Q: The target is a bacterial DUF4258 domain-containing protein.

Target sequence: MAFKMDDIKEALKKDKIKWSGHILTRMQQRGIKIKDIINCLSNGEIIEYYEDDYPYPSCLILGDTVDNKSIHVVCALEEDNIWMITAYYPSKSEWLDDLKTRRR

Starting minibinder sequence: MFRLYKKEGEELLERFEEDPEGAVERVKKKMKRRGYSPDDLDIIYDAIVFNFMMLGRQKGLSDEVVEEAAEIILKLFRR

In silico complex, binder last:
Amino acid sequence: MAFKMDDIKEALKKDKIKWSGHILTRMQQRGIKIKDIINCLSNGEIIEYYEDDYPYPSCLILGDTVDNKSIHVVCALEEDNIWMITAYYPSKSEWLDDLKTRRR
Amino acid sequence: MFRLYKKEGEELLERFEEDPEGAVERVKKKMKRRGYSPDDLDIIYDAIVFNFMMLGRQKGLSDEVVEEAAEIILKLFRR
């Protein structure tokens, strides 16, 4: 099942964003706050889509923190729920300057 | 680009009770052999933990049990 940025925004509007203790711990270790994720989901763009991902299709979103720092968020869609898989500040060693294209 | 990590999540779930340290070490060696950078490995391990938690829930483990196990697995990945 393919999903779009609008599906993510709808889940946000309906309070259907799901968090694990694991991802919250990782966010804290990386200096990422919930408000930064919300900002990214509100105005970001899907830059990769993993339709064959398991157990649910997932995507990589590029957006900004509330402090205008570029951030990557990975989430999965289960029906109407959006599960947070990971979030991190993308490394210039792994991504081109647009933060959308992997260095290869 | 992220890959499907179903098998790695299944390996963790199958082996966690009897040998959690061994199960995590096997996954770490497998991922390192694939040539991922340390930054990518850090992110990939989050995806593997996510898959472990979802598979555990699908097999009937409570949220509390999967969260506790995920915390242990995270510590082992970070060693």

A: None of these binders has been made or tested, so all structures and binding effects are computed predictions.

Q: Is the binder variant with K6D and V49F worth synthesizing if I want tighter binding?

A: No, it is predicted to bind worse, so the starting design stays. Binder K6 rests against target Y54, which the shorter aspartate hardly reaches. On helix 3, F49 lies against target H22 just as valine does. Contacts elsewhere both form and break, and neither change can be blamed alone.

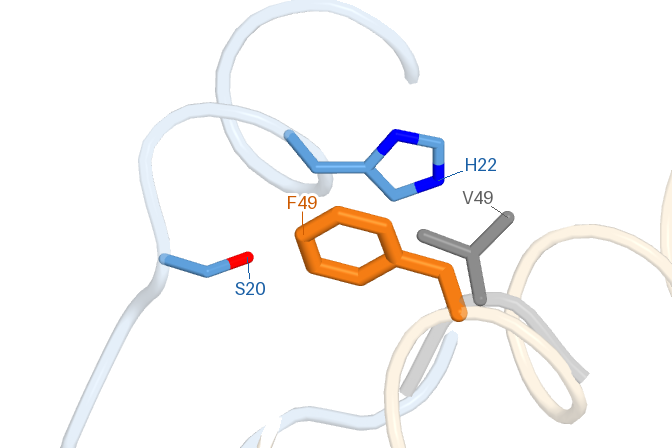
V49F is shown near target S20 and H22, with the old side chain gray, the new one orange and target residues blue. Throughout, dashed lines are the polar contacts of just the one model drawn; the text counts only contacts that most of the models share.

Q: Does D42N make the binder less sticky toward the target?

A: Yes, far less sticky by prediction, and it is dropped. Binder D42, on helix 3, forms salt bridges with target R26 and R30. Asparagine is similar in size and hydrogen-bonds to R26, but being neutral it loses both bridges. These arginines appear to need a negative partner.

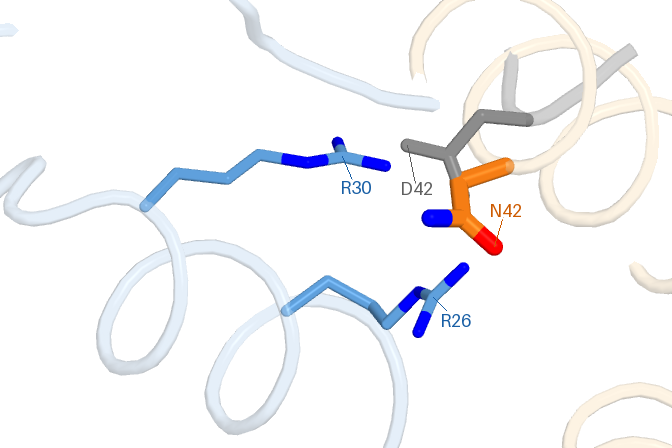
D42N is shown with target R26 and R30.

Q: Up, down or flat: binding after N51I and L55Y?

A: Flat in the predictions, so neither is kept. Both sit on binder helix 3. N51 only grazes target Y54 and P55, whereas isoleucine settles against Y54. Meanwhile, tyrosine at 55 gives up most of the leucine's contact with that same ring. The gain and loss may cancel.

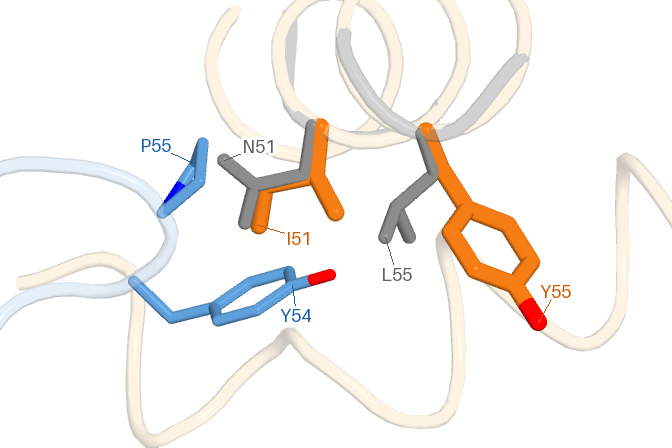
N51I and L55Y are shown with target Y54 and P55.

Q: Should the variant with M1R and L4A bind worse than the best design so far?

A: No, it should bind about the same, and it is set aside. At the binder's N-terminus, methionine and arginine alike just brush target R102. Binder L4 leans on target D53 and Y54, while alanine keeps only a faint touch on D53, suggesting that the leucine's packing is dispensable.

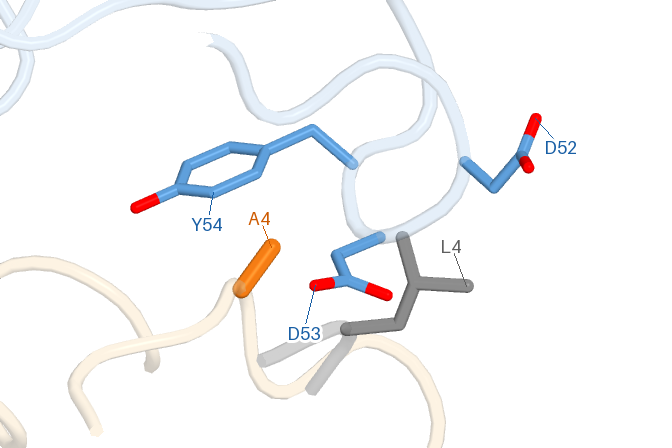
L4A is shown with target D52, D53 and Y54.

Q: Is F50M expected to increase affinity?

A: No, a decrease is expected, so the phenylalanine stays. From helix 3, binder F50 nestles against target A76, W83 and I85, a nonpolar patch on the strands. Methionine keeps I85 but trades the other two for target S20 and H22. A flexible chain probably covers this patch less well than a flat ring.

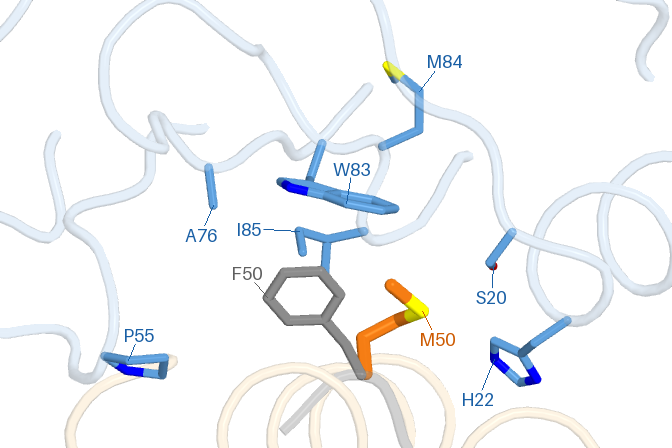
F50M is shown with target S20, H22, P55, A76, W83, M84 and I85.

Q: Is the variant with I48V and F50Y worth making for tighter binding?

A: Yes, it is predicted to bind better, and it becomes the best design so far. The new tyrosine keeps an aromatic ring against target W83 and I85, and touches target P55 in place of A76. Binder position 48 has no lasting target contact with either side chain. That makes the tyrosine the likelier cause, though the two changes are not separated.

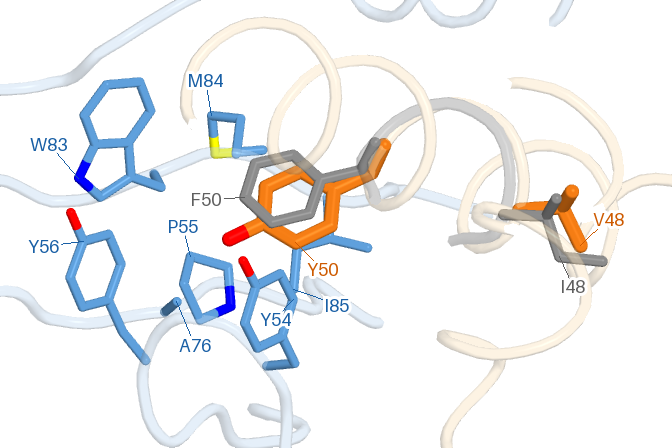
F50Y and I48V are shown with target Y54, P55, Y56, A76, W83, M84 and I85.

Q: Does adding K6R make that binder less sticky?

A: No, it is modelled as equally sticky, and the lysine stays. On binder helix 1, arginine lies against target Y54 as lysine does. Both are long, positively charged side chains that can rest along an aromatic ring.

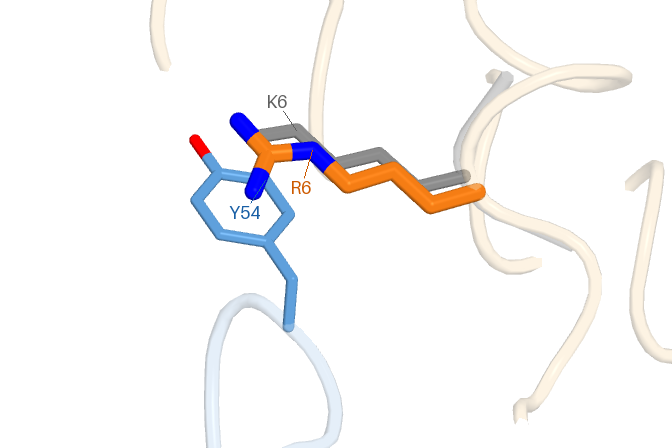
K6R is shown with target Y54.

Q: Does binding go up, go down or stay flat after I43N?

A: Sharply down in the predictions, so it is rejected. Binder I43, on helix 3, packs against target Y88. Asparagine still touches that ring and even adds a hydrogen bond to target R30, so the contacts alone do not explain the drop. Possibly the polar amide pays more for shedding water than the new bond returns.

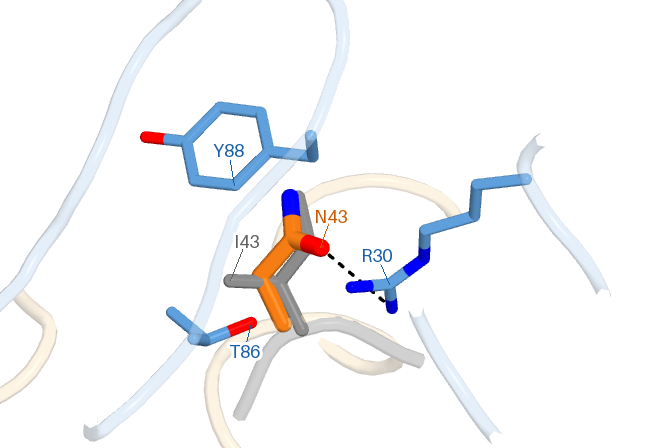
I43N is shown with target R30, T86 and Y88.

Q: Should D46E bind worse than the best design so far?

A: Yes, it is predicted to be far worse and is not kept. Binder D46, on helix 3, hydrogen-bonds to target H22 and T86 and forms salt bridges with target R26 and R30. Glutamate preserves all of these and also presses against H22 and R26. However, binder V49 loses target H22, binder Y50 loses target P55, and binder L4 loses target D52. The extra methylene may crowd the site and displace neighboring side chains.

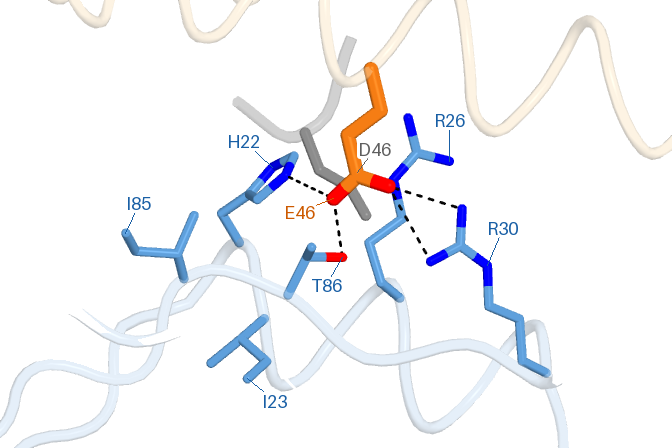
D46E is shown with target H22, I23, R26, R30, I85 and T86.

Q: Are K6I and D42Q together expected to raise affinity?

A: No, a decrease is expected, and both are dropped. Binder I6 maintains the contact with target Y54. Binder Q42 hydrogen-bonds to target R26 but forfeits the salt bridges to R26 and R30. The resemblance to D42N points to the missing charge, although K6I may contribute.

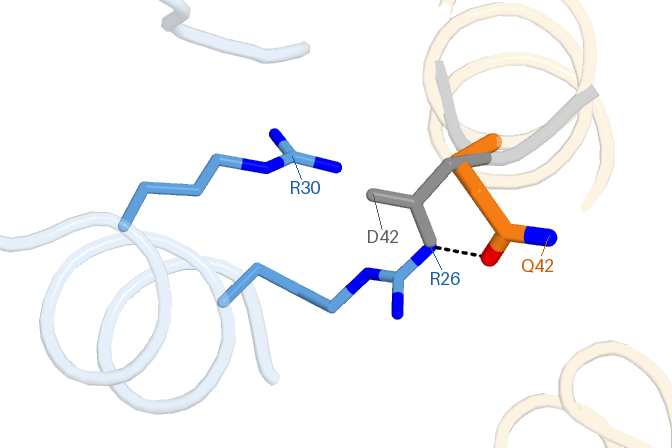
D42Q is shown with target R26 and R30.

Q: Would the variant with D42E and L74F be worth synthesizing for a tighter hold?

A: Probably not, as predicted binding looks unchanged, so neither is adopted. Binder E42 keeps the salt bridge to target R26, though not to R30. On binder helix 4, F74 covers target H22 and R26 as leucine does. Unless the phenylalanine masks a loss, charge seems to matter more than exact length at position 42.

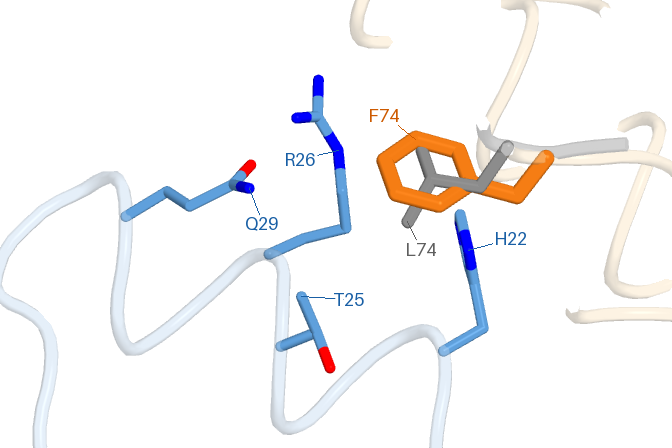
L74F is shown with target H22, T25, R26 and Q29.

Q: Does the binder become less sticky with A47K?

A: No, it is predicted to become stickier, and this is now the best design so far. Binder A47, on helix 3, scarcely reaches target I85. Lysine lays its hydrocarbon stem against I85 and forms a salt bridge with target D53, apparently satisfying both a nonpolar surface and an acidic loop. Binder R3 also gains a salt bridge to target D52, and binder D39 a hydrogen bond to target S93, while binder L4 leaves D53.

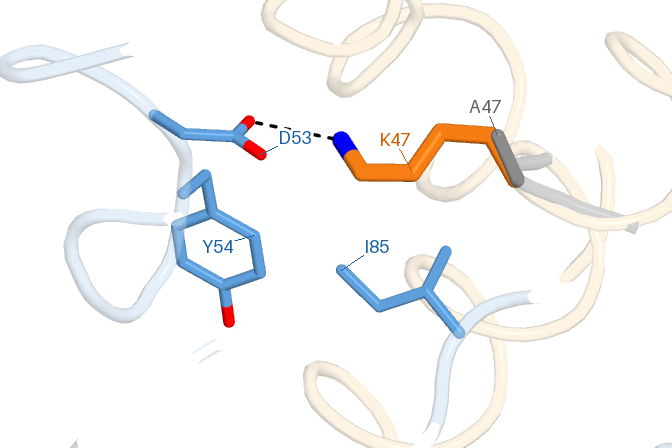
A47K is shown with target D53, Y54 and I85.

Q: Up, down or flat after D39E and D40E?

A: Predicted binding is flat, so both aspartates stay. Early in binder helix 3, E39 retains the hydrogen bonds to target S91 and S93 but brings its negative charge near target E94. Position 40 sits against E94 with either acid, so lengthening it leaves that clash of charges unresolved.

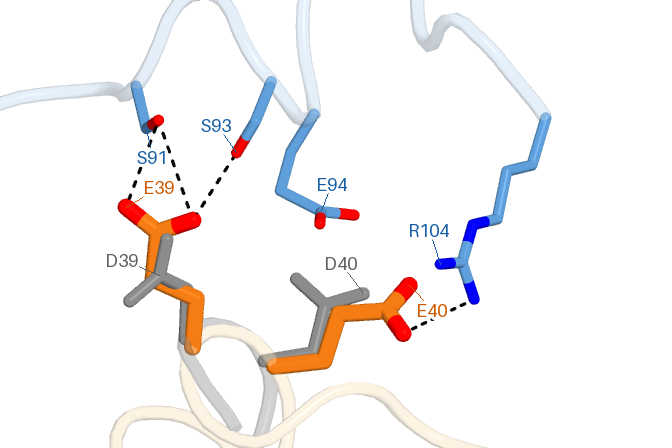
D39E and D40E are shown with target S91, S93, E94 and R104.

Q: With K47 now present, should K6R bind worse than the best design so far?

A: No, again it should bind about the same, and it is not carried forward. Either side chain rests on target Y54. Elsewhere, binder D42 gains a backbone hydrogen bond with target R30 and binder D39 loses its bond to target S93, with no evident net effect.

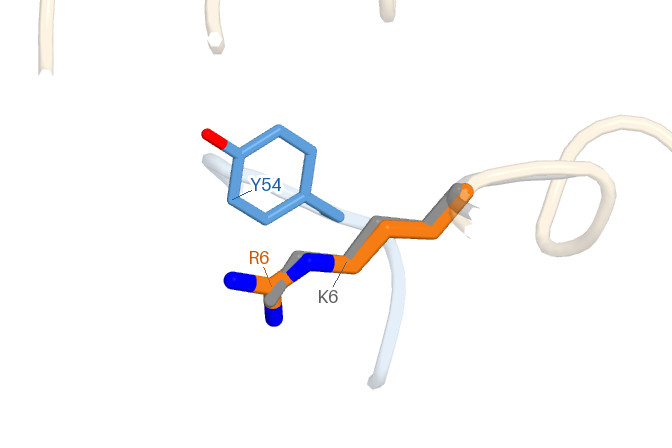
K6R is shown with target Y54.

Q: Is R15G expected to increase affinity?

A: No change is expected, and the arginine stays. This position on binder helix 1 makes no persistent contact with the target as either residue. Glycine can weaken a helix, and binder M54 does lose its touch on target Y56, but the predicted outcome shows no cost.

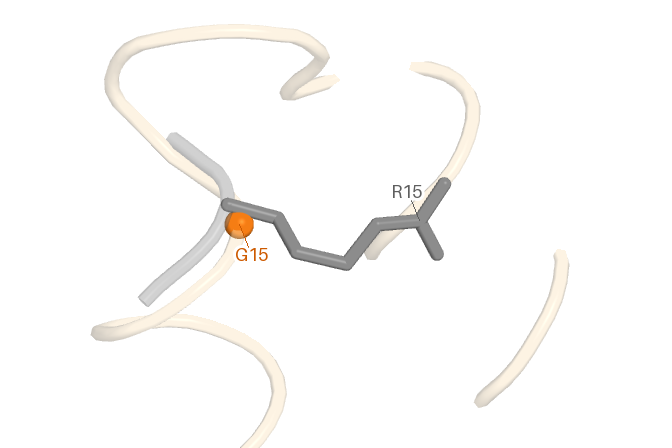
R15G is shown with no target residue close enough to draw.

Q: Is the variant with S37R and Y50I worth synthesizing to tighten binding?

A: No, it is predicted to bind far worse and is discarded. In a binder loop, R37 replaces serine's hydrogen bond to target E94 with packing on E94 and bonds to the backbone of target S93 and R104. Nearby, binder D39 loses its bonds to target S91 and S93. Binder I50 keeps target I85 but leaves P55 and W83 for H22. This echoes F50M and suggests that losing the ring is costly, though S37R may share the blame.

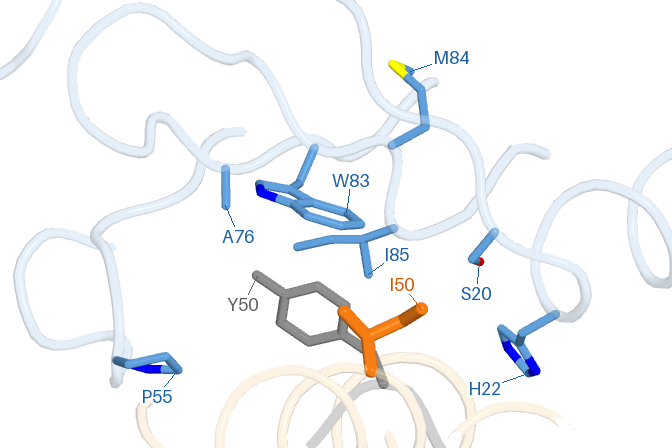
Y50I is shown with target S20, H22, P55, A76, W83, M84 and I85.

Q: Which design is best overall?

A: The one carrying A47K, I48V and F50Y. It is predicted to bind far better than the start, and its modelled interface is a confident one.

Final binder sequence: MFRLYKKEGEELLERFEEDPEGAVERVKKKMKRRGYSPDDLDIIYDKVVYNFMMLGRQKGLSDEVVEEAAEIILKLFRR

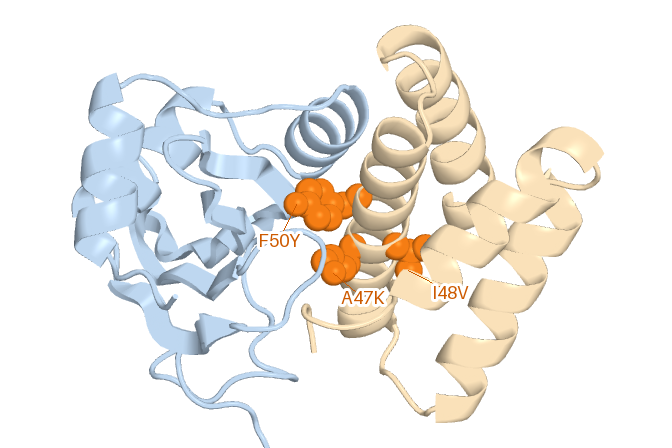
The final complex is shown with the target pale blue, the binder pale orange and side chains that differ from the start as orange spheres.

Q: What does this target want from a binder?

A: The predictions favor an interface carried by binder helix 3. Facing target R26 and R30, they favor acids at binder positions 42 and 46: aspartate or possibly glutamate at 42, but the shorter aspartate at 46. Binder position 43 does better with nonpolar isoleucine against target Y88, and position 47 with a lysine that spans target I85 and D53. At binder position 50 they favor an aromatic ring over target W83 and I85, with tyrosine in the best design.

The binder's edges seem more forgiving, with little predicted effect from the changes at 1, 4, 15, 39 and 40, or from arginine at 6. The predictions argue against neutral amides at 42, asparagine at 43, a longer acid at 46 and a nonaromatic side chain at 50, even when these bring new contacts.